# Replacements in a minibinder against a C-type cytochrome

The target was a C-type cytochrome from Hyphomicrobiales.

Target sequence: MADSTSHRARRRLLASVPLLAAALLLPSVQRAPAASLREQIAQCATCHGENGQSQNPDIPSIAGQPKLFVMYQLFFYREGRRKHADMNRIARAMSDADLQAISDHVASLPAPPPATRAIDDPARYRRGAALAEQRFCQSCHNADYSGREQMPRVAGQHEPYLLKALKDYRAGARIGTQAAMAEAVRGLDDAGLGDLAYFLARFRP

Starting binder sequence: MVDLSKYTPEELEDIAFELAMSPSSIKFTIKRIVGRMVKEKGYTREEAEEIVQEILENVKKFEKKVFGVDTKYE

The predicted pose of the binder on its target:
């Protein structure tokens, strides 16, 4: 069994990639809760609102978010790649089938209407809009900031949630999914992130 | 054959999810990652392209198995 080291070296190079694939392909052997989709949706609604429209400015509205975005965020919470104590605990219990079914449901909900929040500081709104243009936010989030695929809707989202999310990206706190968003917000100070959050929360098409 | 030991498994997963988060801009994202691999890790362009394509195929398998989707990377 003394095969040449060339075969082992070649397999070692390819084996490093299978480690990544194995981590991505390992099934969860955790016992899935017996909860029905209806019960899981009701659990989400206690924080995110009955129709996925949150009344707490620190908790995002999720109605009408793109399905693939929702699936990735729930997967990242379940696996601990995105950190939030409550969402990690809730997502940890989700099976792969739960990720799919919950994401289908969330994506089917009507998106919140265009923002009706007052623009009581037009200069902040204009600065935020200019920053969003300078940083090419629309190239990923759509012209109306409605999101697509893995990029979330950000139009009309709660301002405190947006600001926290932008700060988390700037700080590198969302490992593995943050490179484009971290680049988009690189070098912006707190005032600039504040202007972006103000603008997006009040975005009018 | 390409030596992947220049990356930790976590760094390779970060690349995988960077690709996964950009299906409609995949060509731009591949170019950016390949450029970073060449500049920061010393791969040839051909080596980096081969690695990235293999990672992307694994991403597609993951999405089909875990999410039940066939994401189109264009």
């Amino acid at each position: 069994m003394a095969d040449s080291t060339s075969h082992r070296a070649r397999r070692r190079l390819l084996a490093s990639v299978p480690l990544l694939a194995a981590a991505l392909l390992l099934p969860s052997v955790q016992r899935a809760p017996a909860a029905s989709l209806r019960e899981q949706i009701a659990q989400c609604a206690t924080c995110h609102g009955e129709n996925g429209q949150s009344q707490n400015p620190d908790i995002p509205s999720i109605a009408g978010q793109p399905k693939l975005f929702v699936m990735y965020q729930l997967f990242f919470y379940r696996e601990g790649r995105r950190k939030h104590a409550d969402m990690n605990r809730i997502a940890r219990a989700m099976s792969d089938a739960d990720l799919q079914a919950i994401s289908d449901h969330v994506a089917s909900l009507p998106a919140p209407p265009p923002a009706t929040r007052a623009i009581d500081d037009p200069a902040r709104y204009r600065r935020g809009a200019a920053l969003a243009e300078q940083r090419f936010c629309q190239s990923c989030h759509n012209a109306d900031y409605s999101g697509r695929e893995q990029m979330p809707r950000v139009a009309g989202q709660h301002e405190p949630y947006l600001l926290k999310a932008l700060k988390d990206y700037r700080a590198g706190a969302r490992i593995g999914t943050q490179a484009a968003m971290a680049e988009a917000v690189r070098g912006l100070d707190d005032a600039g992130l504040g202007d972006l959050a103000y603008f997006l929360a009040r975005f009018r098409p | 054959m390409v030596d992947l030991s220049k990356y930790t498994p976590e760094e390779l997963e970060d690349i995988a999810f960077e690709l996964a988060m950009s299906p409609s801009s995949i060509k731009f994202t591949i170019k950016r990652i390949v450029g970073r691999m060449v500049k920061e890790k010393g791969y040839t362009r051909e080596e980096a392209e081969e690695i990235v394509q293999e990672i992307l195929e694994n991403v597609k398998k993951f999405e089909k198995k875990v999410f039940g989707v066939d994401t189109k990377y264009e």

The structures and binding effects described here, however plausible, were computed and not measured.

## Mutant 1: M21E

With M21E in the binder, binding was expected to increase relative to the starting design. M21, in helix 1, had rested against target Y72, F76, Q150 and T177. The glutamate kept T177, reached Q178 and hydrogen-bonded to the backbone of Q178 and A179, while binder S22 gained a hydrogen bond to target E149. A carboxylate is well suited to backbone NH groups, which may have outweighed the lost aromatic contacts. This mutant became the running best.

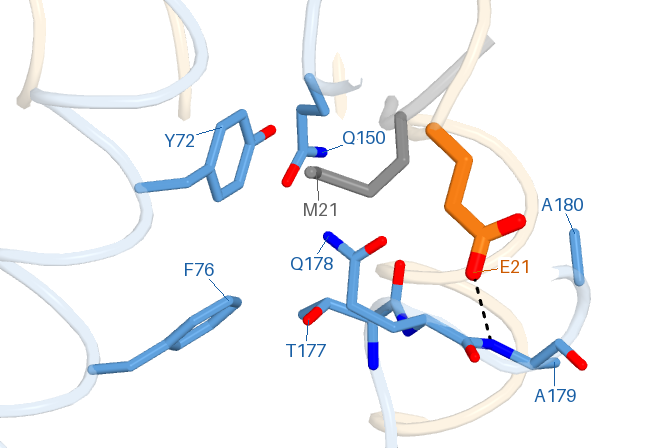
M21E, with the old side chain in gray, the new one in orange, and target residues including Y72, Q178 and A179 in blue. Each close-up shows one of several predicted models, with close polar atoms joined by dashes; the text counts only contacts that most of the models share.

## Mutant 2: L4I and T71V

The model of L4I with T71V appeared to enhance binding. Both were loop positions. L4 had contacted target L13 and S16, whereas I4 only grazed S16. T71 had lacked a consistent partner in the running best, and V71 settled against target L68. Exchanging a hydroxyl for a methyl beside a leucine plausibly helped, but neither replacement was tested alone. Both were carried forward.

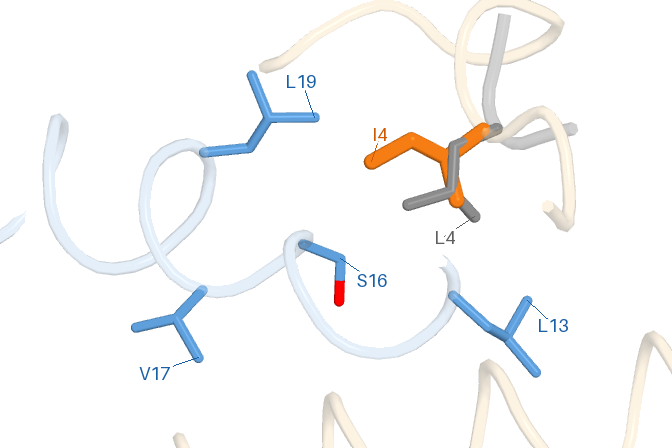
L4I, shown with target L13, S16, V17 and L19.

## Mutant 3: I4M and E21L

The predicted effect of I4M and E21L, judged against the running best, was a large reduction in binding. M4 lost the faint contact with target S16. E21 had lain lightly along target E149 to M151 and T177 to A180, while L21 leaned onto Y72 and F76, much as the original methionine had. The binder moved, and its S22 and P23 lost target E149. Leucine's inability to make side-chain hydrogen bonds may have mattered, though I4M could have contributed. Neither was kept.

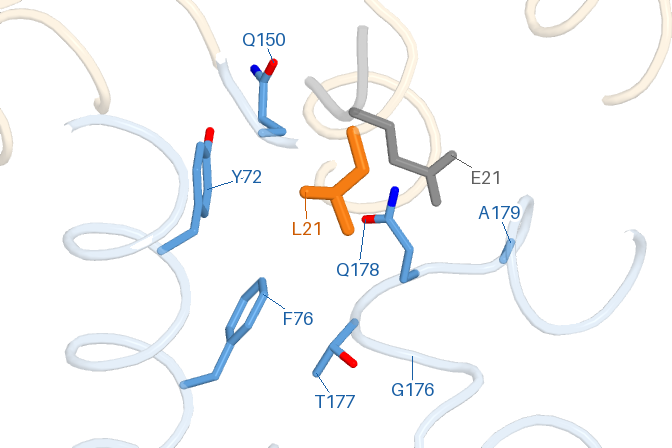
E21L, shown with target Y72, F76, Q150 and G176 to A179.

## Mutant 4: E21S

For the binder in complex with the target, E21S was predicted to reduce affinity. The serine still brushed target E149, Q150, M151 and T177, but no longer reached Q178, A179 or A180. Polarity alone therefore seemed insufficient, and glutamate's length or charge was probably needed. E21 stayed.

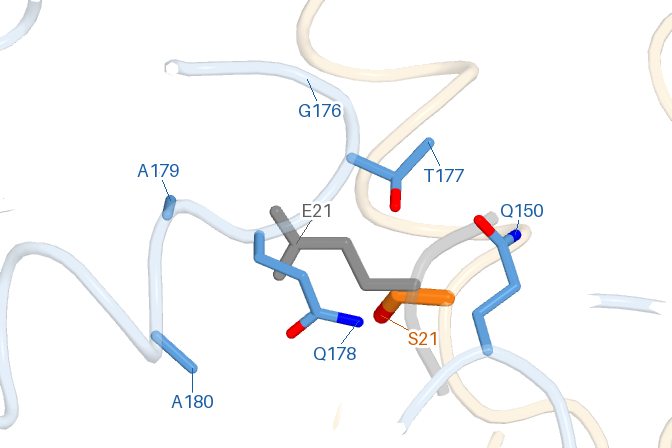
E21S, shown with target Q150 and G176 to A180.

## Mutant 5: F17L and E21Q

Once F17L and E21Q were introduced, binding was expected to fall far below the running best. F17, in helix 1, had nestled among target Y72, F75, F76 and R81. Leucine retained only F76 of these and picked up G176. Q21 no longer grazed target Q178 or A179, and the binder changed position. Losing the aromatic ring, the negative charge or both could have been responsible. The pair was dropped.

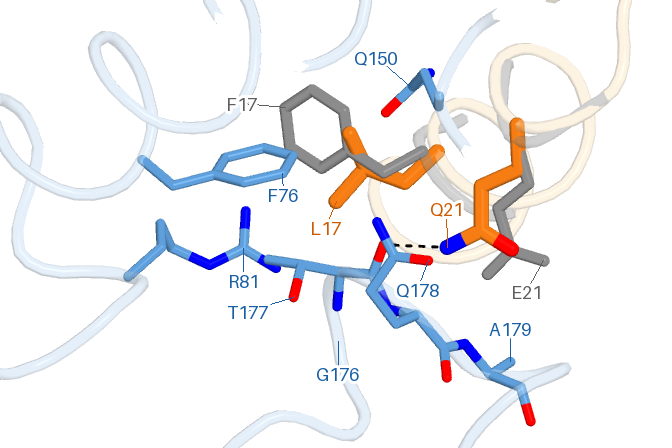
F17L and E21Q, shown with target F76, R81, Q150 and G176 to A179.

## Mutant 6: F67W

F67W was modeled next, and it appeared to impair binding severely. In helix 3, tryptophan met the same target residues as phenylalanine had: M71, Y72 and F75. However, the binder was displaced, its F62 lost target Y72, and its S22 lost the hydrogen bond to target E149. The larger indole may have fitted only at the expense of contacts elsewhere. F67 was retained.

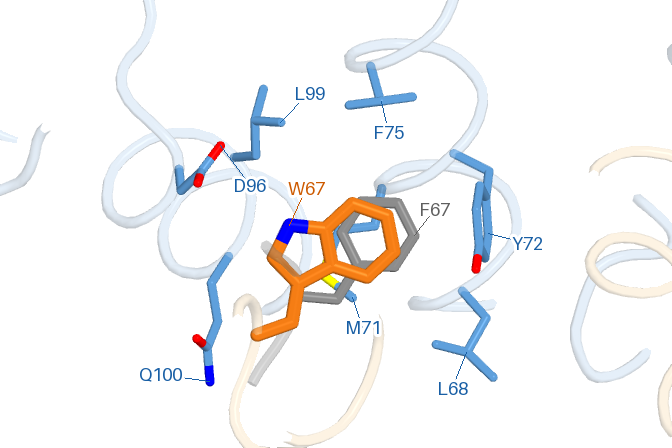
F67W, shown with target residues including M71, Y72 and F75.

## Mutant 7: F17M

Against the running best, the computed effect of F17M was a large loss of binding. Methionine kept target F76 and found L20, but gave up Y72, F75 and R81 as the binder repositioned. This lone replacement suggested that a flexible hydrophobic chain could not substitute for a flat ring among the target's aromatics. It was not kept.

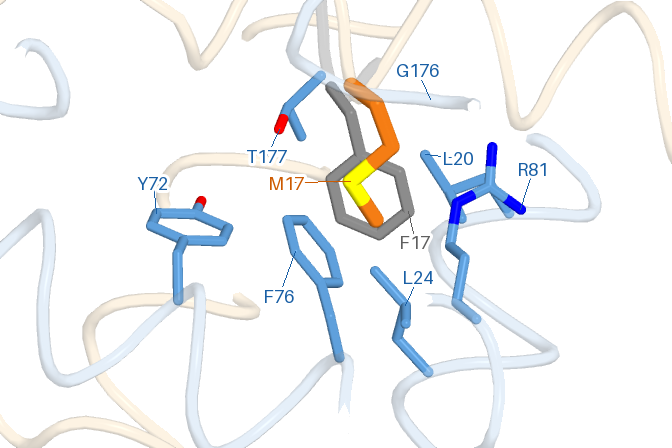
F17M, shown with target residues including L20, Y72, F76 and R81.

## Mutant 8: E63V

In the modeled complex, E63V was a strongly affinity-reducing change. E63, in helix 3, had both lain against target Y72 and hydrogen-bonded to it, while the short, nonpolar valine hardly reached it. The binder settled differently, and despite some new contacts, its F17 lost target Y72, its E18 lost A179, and its E13 lost a salt bridge to R81. The bond to the tyrosine may thus have helped orient the whole interface. E63 stayed.

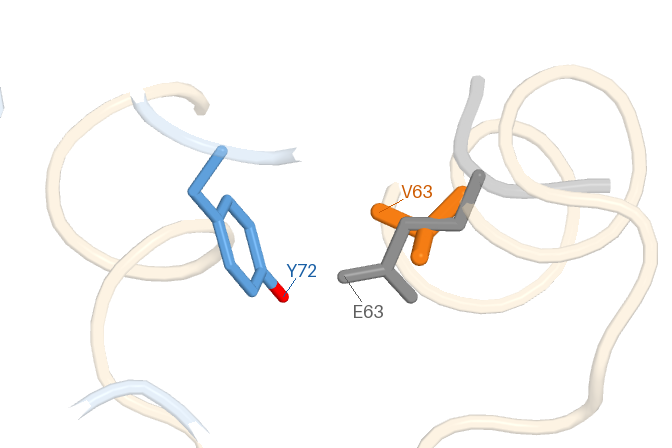
E63V, shown with target Y72.

## Mutant 9: K65R and F67L

With K65R and F67L together, binding was expected to decrease relative to the running best. In helix 3, K65 had only skimmed target L25 and Q100, while R65 lay against L24. L67 kept target M71 and Y72 and made a backbone hydrogen bond to Q100, but lost F75. The binder shifted, and its V66 left target D96. Leucine may have underfilled the aromatic site, although the effect of K65R could not be separated. Neither was carried forward.

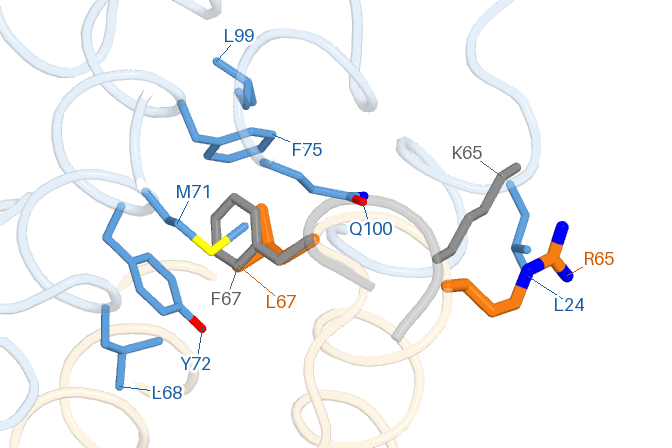
K65R and F67L, shown with target residues including L24, M71, Y72, F75 and Q100.

## Mutant 10: E54D

When E54D was modeled, it appeared to leave binding essentially unaffected. E54, in helix 3, had made glancing contact with target L14 and V17, and the shorter aspartate had no lasting partner. Binder P23 gained contact with target L68. An acid brushing nonpolar side chains had probably contributed little to begin with. The running best was unchanged.

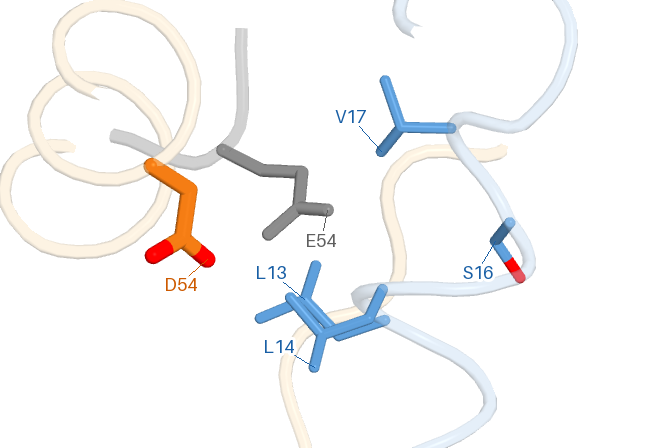
E54D, shown with target L13, L14, S16 and V17.

## Mutant 11: F17Y and F67M

The predicted effect of F17Y with F67M was a large reduction from the running best. Y17 still met target Y72, F75, F76 and R81, and M67 still met M71, Y72 and F75, although the binder's placement changed. These unchanged partners did not explain the result. An awkwardly placed hydroxyl at 17 or the missing ring at 67 was a possible cause. Both phenylalanines were retained.

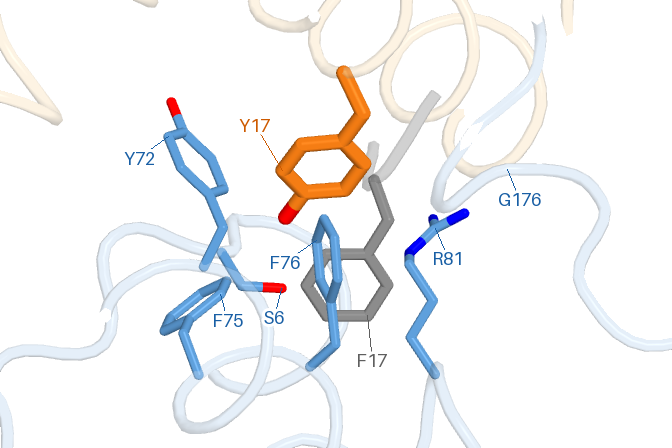
F17Y, shown with target residues including Y72, F75, F76 and R81.

## Mutant 12: S24W

For the bound complex, S24W was computed to lower affinity. S24, in the loop after helix 1, had hydrogen-bonded to target R148 and E149. Tryptophan lay against both and against C140, but without those bonds. The binder moved, and its S22 lost target E149 and M151. This charged target loop seemed to prefer a small hydrogen-bonding partner to a bulky ring. S24 stayed.

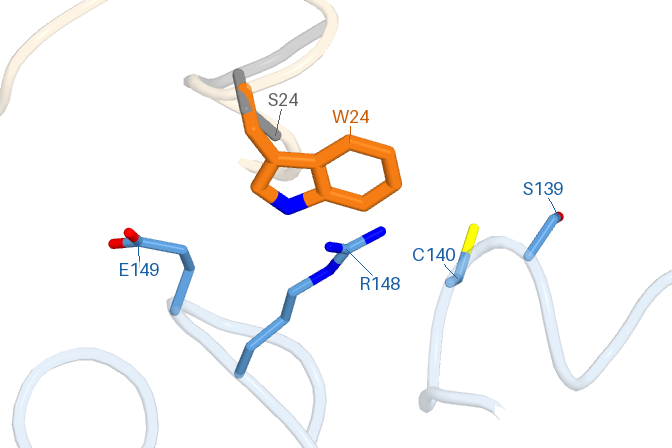
S24W, shown with target S139, C140, R148 and E149.

## Mutant 13: S22V

Once S22V was in place, binding was expected to increase over the running best. In the same binder loop, S22 had hydrogen-bonded to target E149 and touched M151. Valine gave up the bond and kept M151, and the binder adjusted its position. A nonpolar side chain probably suited the methionine better, and the serine's bond appeared dispensable. This mutant became the running best.

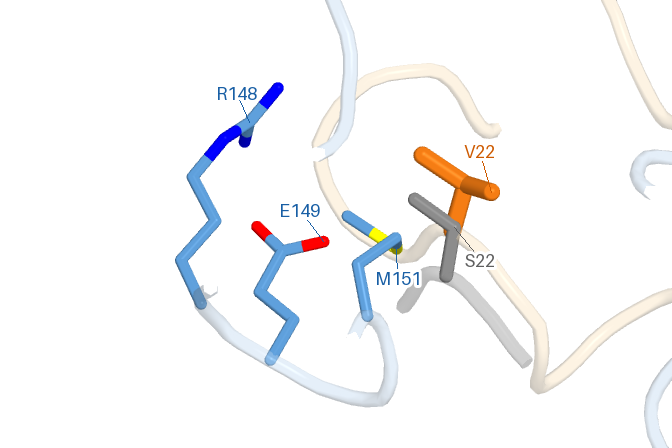
S22V, shown with target R148, E149 and M151.

## Mutant 14: I51L

The modeled I51L replacement appeared to make little difference to binding. Neither residue at this helix 3 position held a consistent contact with the target, so exchanging one hydrophobic isomer for another presumably left the interface alone. I51 was kept.

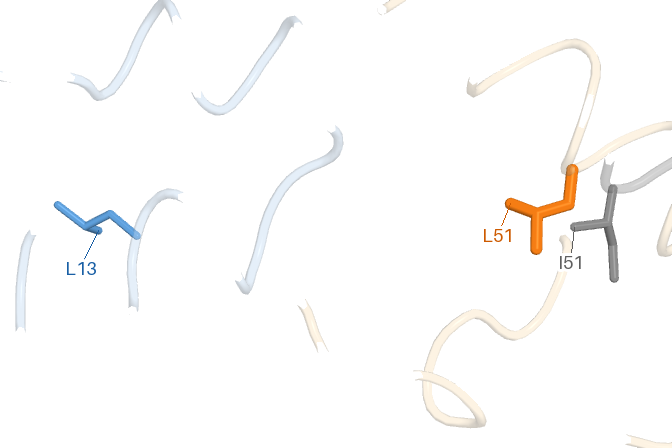
I51L, shown with target L13.

## Mutant 15: E13K

The predicted effect of E13K, judged against the running best, was neutral. E13, in helix 1, had formed a salt bridge with target R81, whereas lysine lay against target A23. Binder E10 formed a new salt bridge with R81, which may explain why the charge reversal was tolerated. The replacement was not adopted.

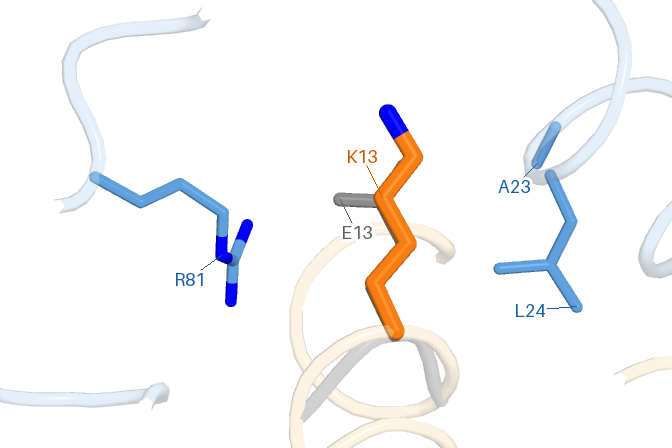
E13K, with the old binder laid onto the new pose, shown with target A23, L24 and R81.

## Mutant 16: M1A

For the binder with its target, M1A was predicted to be affinity-neutral. The N-terminal methionine had touched target R10, while alanine found no stable partner and the binder's placement changed. That terminal contact seemed to contribute little. M1 was retained.

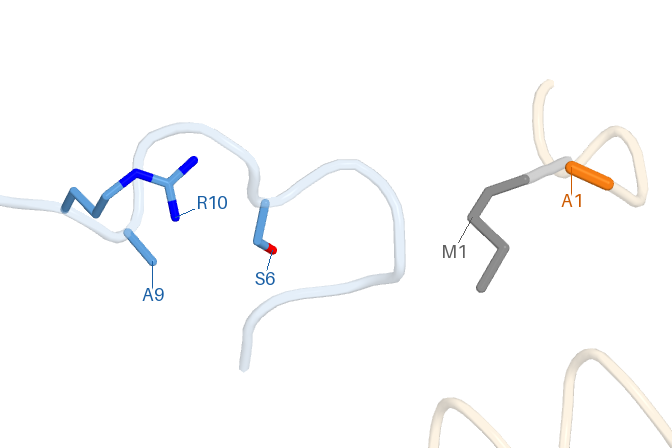
M1A, shown with target S6, A9 and R10.

## The final design

The best design overall was mutant 13, which carried L4I, M21E, S22V and T71V. Its modeled interface was confident, and it was predicted to bind far better than the starting design.

Final binder sequence: MVDISKYTPEELEDIAFELAEVPSSIKFTIKRIVGRMVKEKGYTREEAEEIVQEILENVKKFEKKVFGVDVKYE

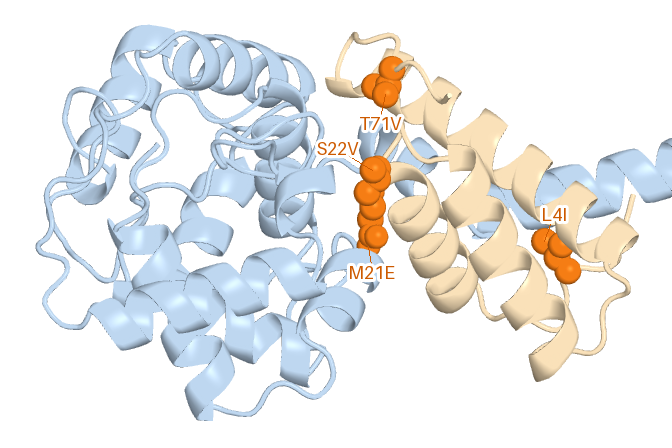
The whole final complex, with the target in pale blue, the binder in pale orange, and side chains that differ from the start as orange spheres.

## What the target wants from a binder

The predictions favored aromatic cover for the target helix bearing M71, Y72, F75 and F76. Binder F17, F62 and F67 supplied it, with E63 hydrogen-bonding to target Y72. Phenylalanine was preferred at 17 and 67: every mutant altering either fared worse, although only F17M and F67W were tested alone.

Beside that patch, the predictions favored glutamate at binder position 21, which in the final model hydrogen-bonded to the backbone of target A179 and A180. They also favored valine at 22 against target M151, and a small polar serine at 24 for target R148 and E149. Binder V71 lay against target L68, but its benefit was never separated from that of L4I. Target R81 paired with binder acids E13 and D14, and E10 could apparently stand in for E13.

The changes to avoid, by these predictions, were losing the ring at binder position 17, enlarging it at 67, putting a short or nonpolar side chain at 21, and removing the hydrogen-bonding groups at 24 or 63. The replacements tried at positions 1, 51 and 54 made little predicted difference.